# Shaping a minibinder against a TlpA family disulfide reductase

A tryptophan on a loop, followed directly by a cysteine and a pair of prolines, was the landmark of our site. It belonged to the target, a TlpA family protein disulfide reductase from Thermoleophilia. Every structure and every effect on binding here was computed, and none was measured.

The target sequence: MQRSTFALILIAGSLALAACGDDPTLDQGARAQPAPAASAPGDERIDDPALRRLRQRGNRLLDGGAEAFEAELAGLRGTPIVVNQWASWCPPCRAEFPIFQRLAERYAGRVAFLGVDMQDDREAALAFMSELATPYPHYFDEDASISRLFGGGRVSPTTGFYDARGKLVFSHLGAYADDAQLEAEIRRYALR

The starting minibinder: DDDEDFLSEDEIREILEEIRRQPPNLEGRKFYITDPEKDDPRARELYQWNPDLGEFERVDDDQ

In silico complex, binder last:
Amino acid sequence: MQRSTFALILIAGSLALAACGDDPTLDQGARAQPAPAASAPGDERIDDPALRRLRQRGNRLLDGGAEAFEAELAGLRGTPIVVNQWASWCPPCRAEFPIFQRLAERYAGRVAFLGVDMQDDREAALAFMSELATPYPHYFDEDASISRLFGGGRVSPTTGFYDARGKLVFSHLGAYADDAQLEAEIRRYALR
Amino acid sequence: DDDEDFLSEDEIREILEEIRRQPPNLEGRKFYITDPEKDDPRARELYQWNPDLGEFERVDDDQ
């Protein structure tokens, strides 16, 4: 006797609902972003899922203020974090940026890097990030409320070091002169 | 109250002393001191290490 042919209904209904995967954060008013940086070799070699996701976001300018920044730090719990405050109008910030580009690649599987763009014009910030692309995202910090969380806001640039427990352990005030200076502080504050 | 627009000399001195105590290399250490409470782009002053004086100093616009 005839069997029901409604098996097709289950497939269509289930697939339509499950295929969405929309993330409201991905749909946040499509703000302009800098030109994407090329993916660095070794993305597949990062074992920590949070560090892999951070690298996959790449060179982006993020909104959400201090709340979003603190949520980011919480999501990186278990990993040391280096936060670099900069601005497009800051020549010492520009001069040190290559140091951060190189060290972020060198420590990609061990240390999370984040930027904070303080008291800046968004268009100028995007131009800066397009010229000096990083393998990590930056938070737009128009009122310095993010920068003040890690000892920034009054000295530019400023670099904050968080240990794997999410505790701010040191704030470096002013520009690094070379890779060795930043690396020594990564080893002293982030990796210990 | 007089409206002192930027950080006092004592506040600036305290910031400079904090930076000076951060080991080890002050060579090449350059920075701006800003006041996040002021909406004045002229509040930014560039500082750099002067090895002859052993001090941070402001960059004069006469340079």

The binder had 63 residues, so any higher number belonged to the target, including that tryptophan, W89. The binder's first strand made backbone hydrogen bonds from K30 to A175 and from Y32 to S156. Along it, F31 rested on V155 and G174, while Y32 covered W89, P91 and P92. The binder's first helix brought E18 and I19 against L173, whose backbone formed hydrogen bonds with the binder's Q22 and R29. This design began as the current lead.

## E27->M

With E27->M, binding was expected to decrease relative to the current lead. The binder's loop glutamate had only grazed A177 and Q181, and methionine found no lasting partner. Nearby, Q22 traded F170 for H172, while R29 shifted from H172 to A177 and lost its hydrogen bond to L173. The cost may therefore have come from rearranging the loop.

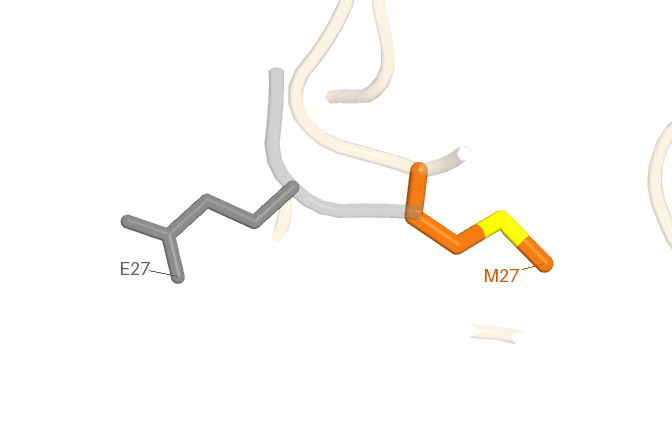
E27->M, with the old binder laid onto the new pose, the old side chain gray and the new one orange; target residues, blue in close-ups, were too distant to draw. These views use one predicted model apiece and draw its polar contacts as dashes; the text counts only contacts that most of the models share.

## R29->W/T34->D

The takeaway for R29->W/T34->D was that predicted binding deteriorated sharply. R29 had been hydrogen-bonded to the backbone of L173, and T34 to that of G153 and R154. Afterwards the binder could not be placed reliably. A bulky indole, or a carboxylate near backbone carbonyls, could have upset those bonds, but the effects could not be separated.

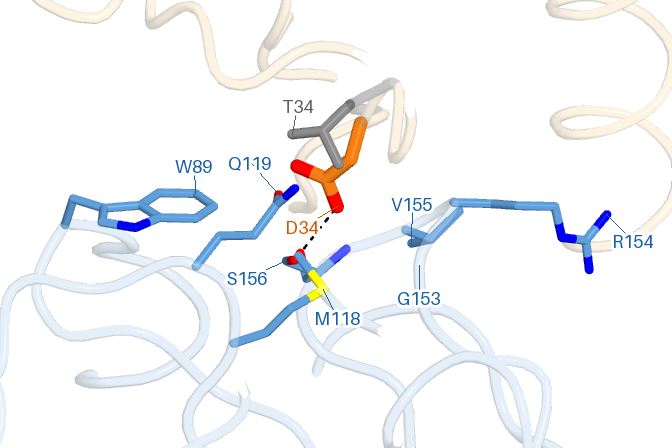
T34->D, with target residues including W89, G153, R154 and V155.

## R44->L

For R44->L, the modelled interface bound about as well as before. The binder's arginine had leaned on W89, whereas the shorter leucine made no persistent contact. That contact seemed dispensable, though removing it brought no gain, and the current lead kept R44.

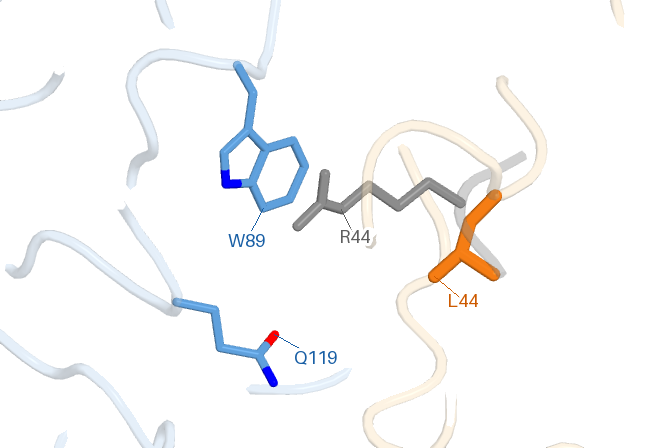
R44->L, with the target's W89 and Q119.

## R29->Y

According to the prediction, R29->Y bound far worse than the current lead. Arginine had lain along H172 and G174 while bonding to L173. Tyrosine settled instead against A175, Y176 and A177, bonding to the backbone of A177. Meanwhile, the hydrogen bonds from K30 to A175 and from Q22 to S171 disappeared. The ring's new contacts apparently could not repay the disruption around it.

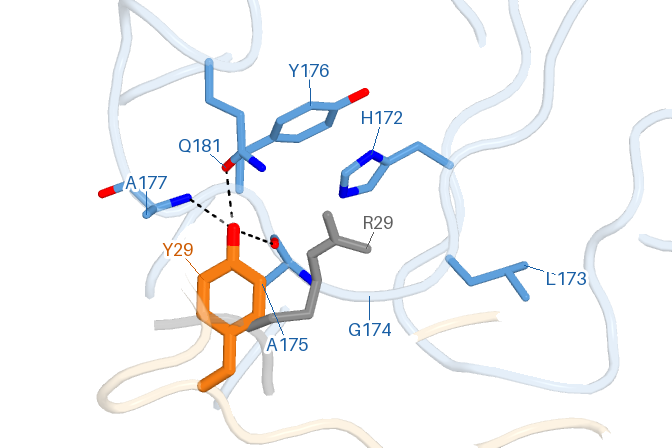
R29->Y, with target residues H172 through A177 and Q181.

## Y32->K

The Y32->K design was predicted to bind the target much less well. Tyrosine had covered W89, P91 and P92, and with lysine no trustworthy arrangement of the complex emerged. Those target rings offered a largely nonpolar surface, probably a poor place to bury a charged amine.

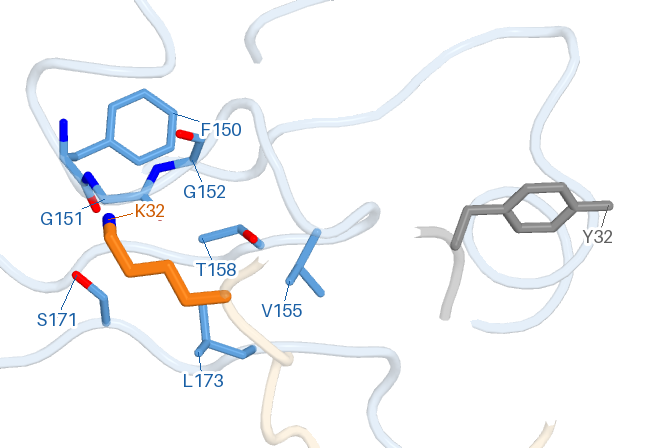
Y32->K, laid onto the earlier design's pose, with target residues including F150, V155, T158 and L173.

## E37->K

Computed affinity after E37->K stood roughly level with that of the current lead. Neither glutamate nor lysine engaged the target steadily from this binder loop, which plausibly explained why a full charge reversal mattered so little. The mutation was not carried forward.

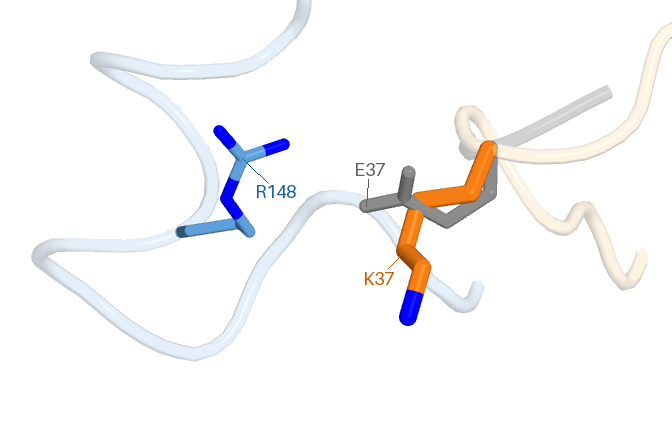
E37->K, with the target's R148.

## G28->I

Once G28->I was introduced, binding was expected to fall steeply. The binder's glycine had just brushed A175 and A177, and isoleucine held on to nothing. Q22 picked up H172, but R29 lost it, and L46 left P92. Glycine can adopt backbone angles that a branched residue resists, so the loop may have needed that freedom.

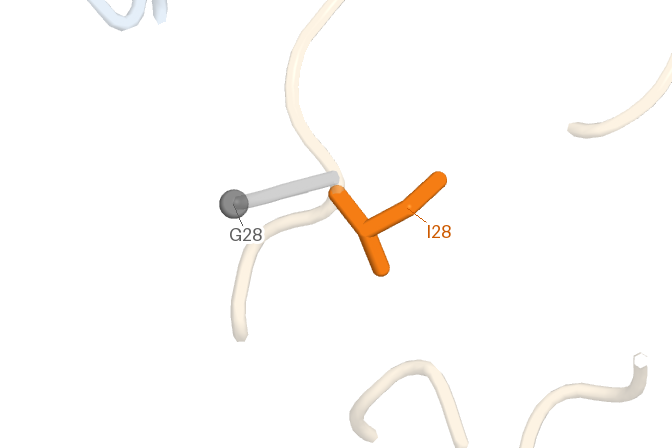
G28->I, with the old binder laid onto the new pose and no target residue near enough to draw.

## F31->I

For F31->I, the message was that predicted binding deteriorated greatly. Isoleucine met V155 and G174 just as phenylalanine had, and the binder's E27 even gained a backbone hydrogen bond to Q181. The contacts did not explain the loss. Perhaps a broad, flat ring fitted over the target's glycine more closely than a branched chain could.

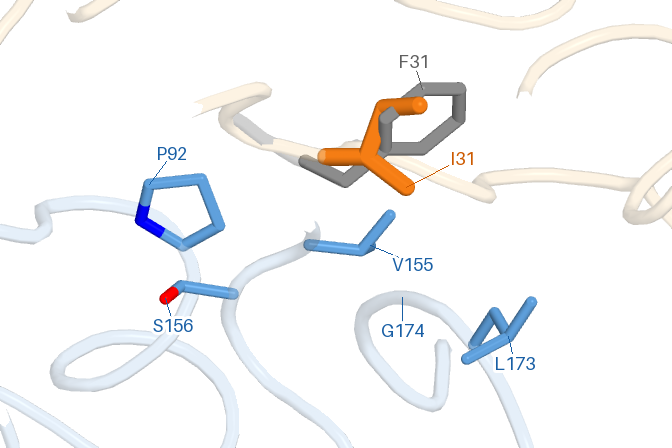
F31->I, with target residues including V155, L173 and G174.

## F31->S

With F31->S, the interface was computed to bind far worse. Phenylalanine had spanned V155 and G174 from the binder's first strand, while the serine design had no dependable position on the target. A small polar side chain presumably left that nonpolar patch uncovered, consistent with a need for the ring.

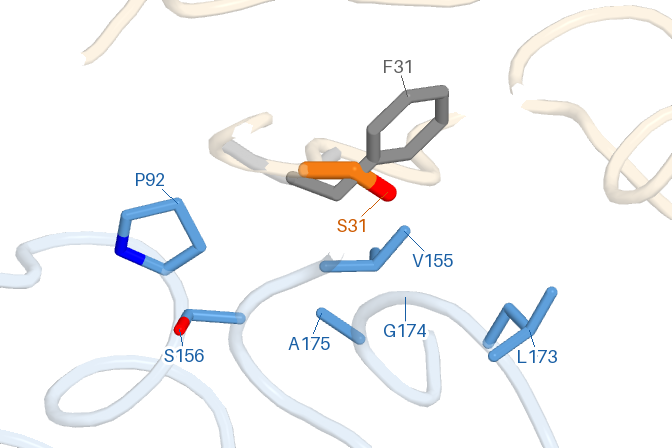
F31->S, with target residues including V155, S156, L173 and G174.

## Y32->L

The prediction had Y32->L binding better than the current lead. Leucine kept W89, P92 and the backbone hydrogen bond to S156, and it touched C90 in place of P91. Elsewhere, the binder's P36 gained contact with Q119 and A144, while K30 left P92. A compact hydrophobic side chain may have let the strand sit more snugly against this target loop. This design became the current lead.

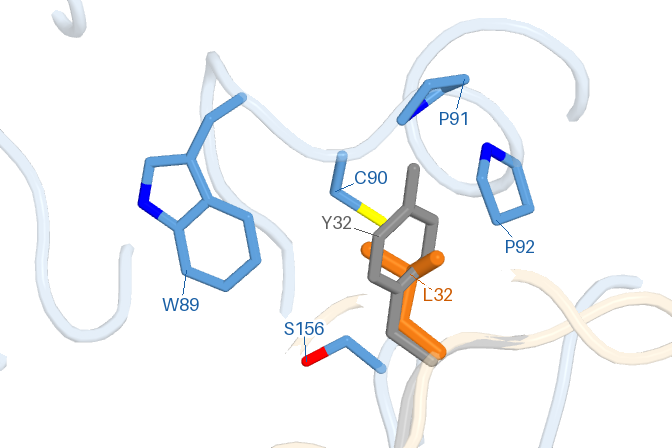
Y32->L, with the target's W89, C90, P91, P92 and S156.

## L32->F/D60->P

The L32->F/D60->P design bound the target worse in the prediction. Phenylalanine restored the pattern seen with tyrosine, touching P91 rather than C90, as K30 returned to P92 and P36 lost Q119. Binder position 60 had no steady partner before or after. That made the ring the likelier cause, although an indirect effect of proline remained possible.

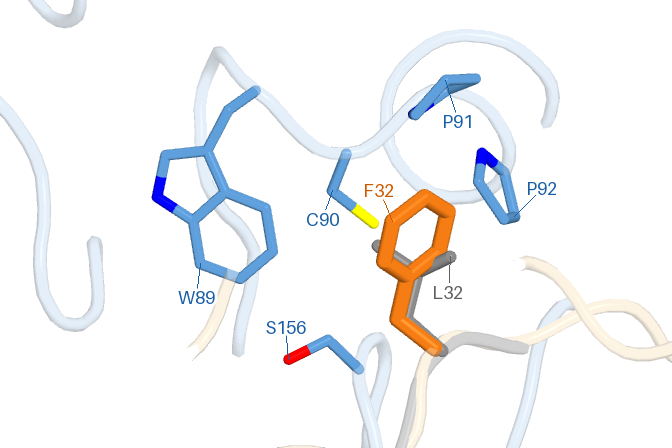
L32->F, with the target's W89, C90, P91, P92 and S156.

## K30->M/R44->F

Predicted affinity after K30->M/R44->F stood above that of the current lead. Methionine preserved the backbone hydrogen bond to A175 and added packing against P92, while phenylalanine took over arginine's place on W89. L32 also reached P91. At the target's R154, L7 came into contact and E11 replaced E18 in a salt bridge, though P36 lost its packing with Q119.

Both mutations put nonpolar side chains against target rings, a reasonable source of the gain, but neither was tested alone. Both joined L32 in the new current lead.

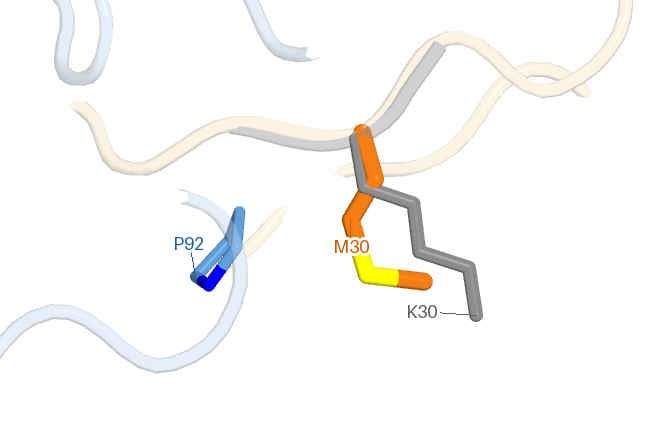
K30->M, with the target's P92.

## R29->K/L46->R

With R29->K/L46->R, binding was expected to drop far below that of the current lead. Lysine kept the hydrogen bond to L173 and added one to H172, but lost arginine's packing against H172 and G174. On the binder's second strand, R46 merely skimmed P91, where leucine had rested on P92. L7, E27 and L32 also lost contacts. Keeping the charge at position 29 did not preserve its packing, though either mutation could have driven the decline.

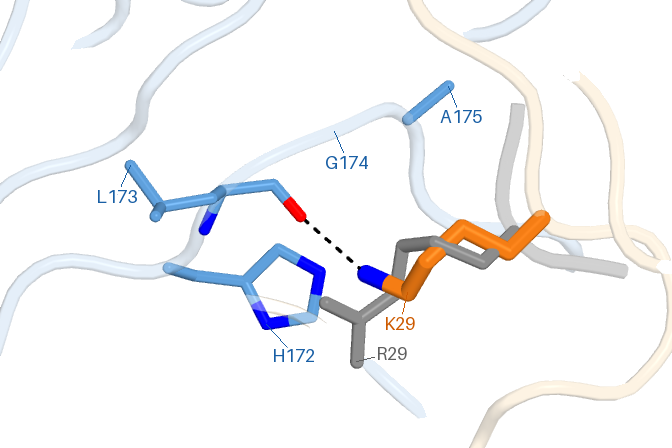
R29->K, with the target's H172, L173, G174 and A175.

## E11->Q/R29->I

The upshot of E11->Q/R29->I was a severe deterioration in predicted binding. Neutral glutamine gave up the salt bridge to R154, although the binder's E18 stepped in. Isoleucine, with no side-chain donor, lost the hydrogen bond to L173 and scarcely reached the target, and Q22 let go of F170 and S171. The replacement salt bridge pointed suspicion toward position 29 without proving the case.

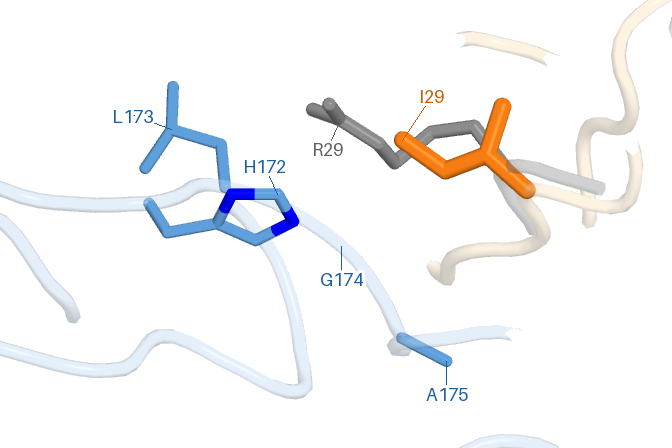
R29->I, with the target's H172, L173, G174 and A175.

## L32->Y

For L32->Y, the modelled interface bound far worse. Tyrosine retained P91, P92 and the backbone bond to S156, but lost leucine's contacts with W89 and C90. L7 and E11 also parted from R154, and P23 from F170. This single reversal showed that the preference for leucine held alongside M30 and F44, probably because the longer ring changed how the binder sat.

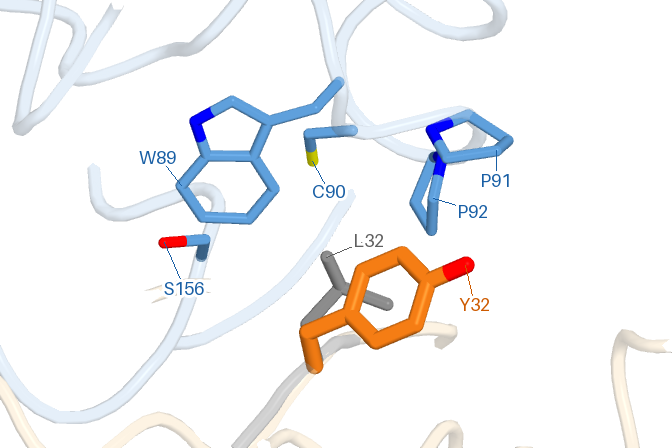
L32->Y, with the target's W89, C90, P91, P92 and S156.

## M30->Q/L32->F

According to the prediction, M30->Q/L32->F bound much worse than the current lead. Glutamine kept methionine's contact with P92 and its backbone bond to A175. Phenylalanine held W89, P91 and S156 but lost C90 and P92. A ring at binder position 32 again missed the cysteine, though a polar amide against P92 may have contributed too.

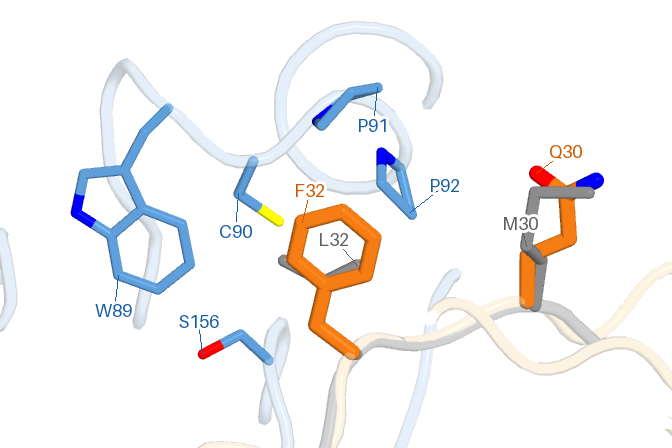
M30->Q/L32->F, with the target's W89, C90, P91, P92 and S156.

## F31->L/L46->R

The F31->L/L46->R design was computed to bind less well. Leucine at position 31 reached V155 but no longer G174, and R46 made only glancing contact with P91 and P92. L32 lost P91, and L7 and E11 lost R154. Both mutations thinned the nonpolar packing, so either or both could have been responsible.

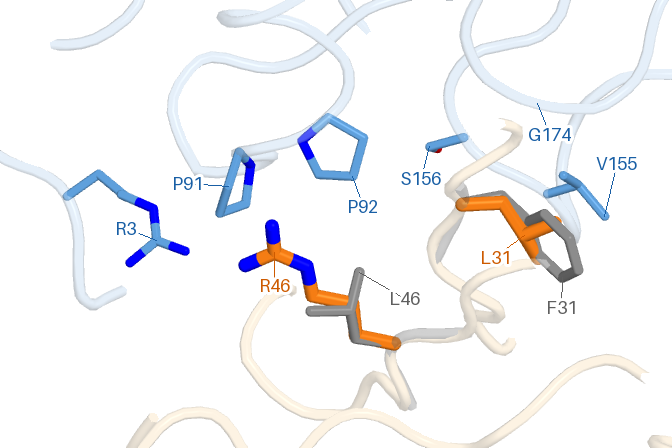
F31->L/L46->R, with target residues including P91, P92, V155 and G174.

## I15->Y/P23->F

Expected affinity after I15->Y/P23->F stood far below that of the current lead. From the binder's first helix, I15 had lain against R154, and P23 in the following loop had met F170. With both replaced, the complex was too uncertain for contacts to be read. Crowding by larger rings, or loss of proline's restraint on the loop, offered possible explanations.

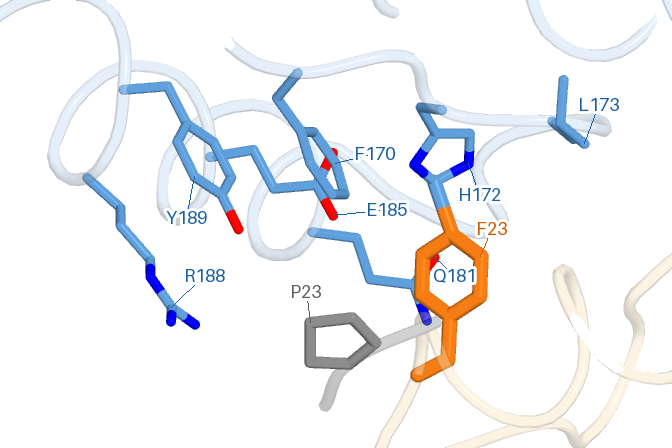
P23->F, with target residues including F170, H172 and L173.

## Y32->L/K30->M/R44->F

The best design overall carried Y32->L/K30->M/R44->F. Its modelled interface was confident, and it was predicted to bind far better than the starting design.

Its sequence: DDDEDFLSEDEIREILEEIRRQPPNLEGRMFLITDPEKDDPRAFELYQWNPDLGEFERVDDDQ

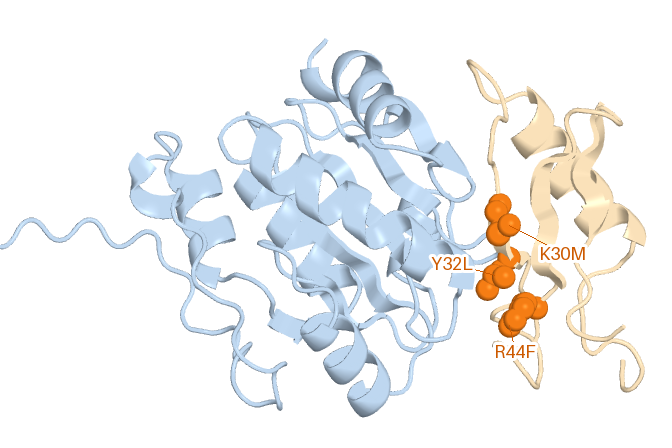
The whole final complex, with the target pale blue, the binder pale orange and the side chains that differed from the start as orange spheres.

So what did this target want? The predictions favored a binder strand held by backbone hydrogen bonds to A175 and S156, with nonpolar side chains of particular shapes. That meant phenylalanine at position 31 over V155 and G174, and leucine at position 32 against W89 through P92. Methionine at 30 and phenylalanine at 44 were favored as a pair, with L46 adding cover on P92.

Around that strand, the predictions favored keeping E27, glycine at 28 and arginine at 29, which combined packing with a hydrogen bond to L173. The best design also retained Q22 and T34 as polar partners for the target's backbone, I19 against V155 and L173, and L7, E11 and I15 around R154.

They argued against lysine or an aromatic ring at binder position 32, smaller side chains at 31, and bulky hydrophobic replacements in the loop from 27 to 29. Arginine at 46 and rings at 15 and 23 also looked unfavorable, although that evidence came only from paired mutations.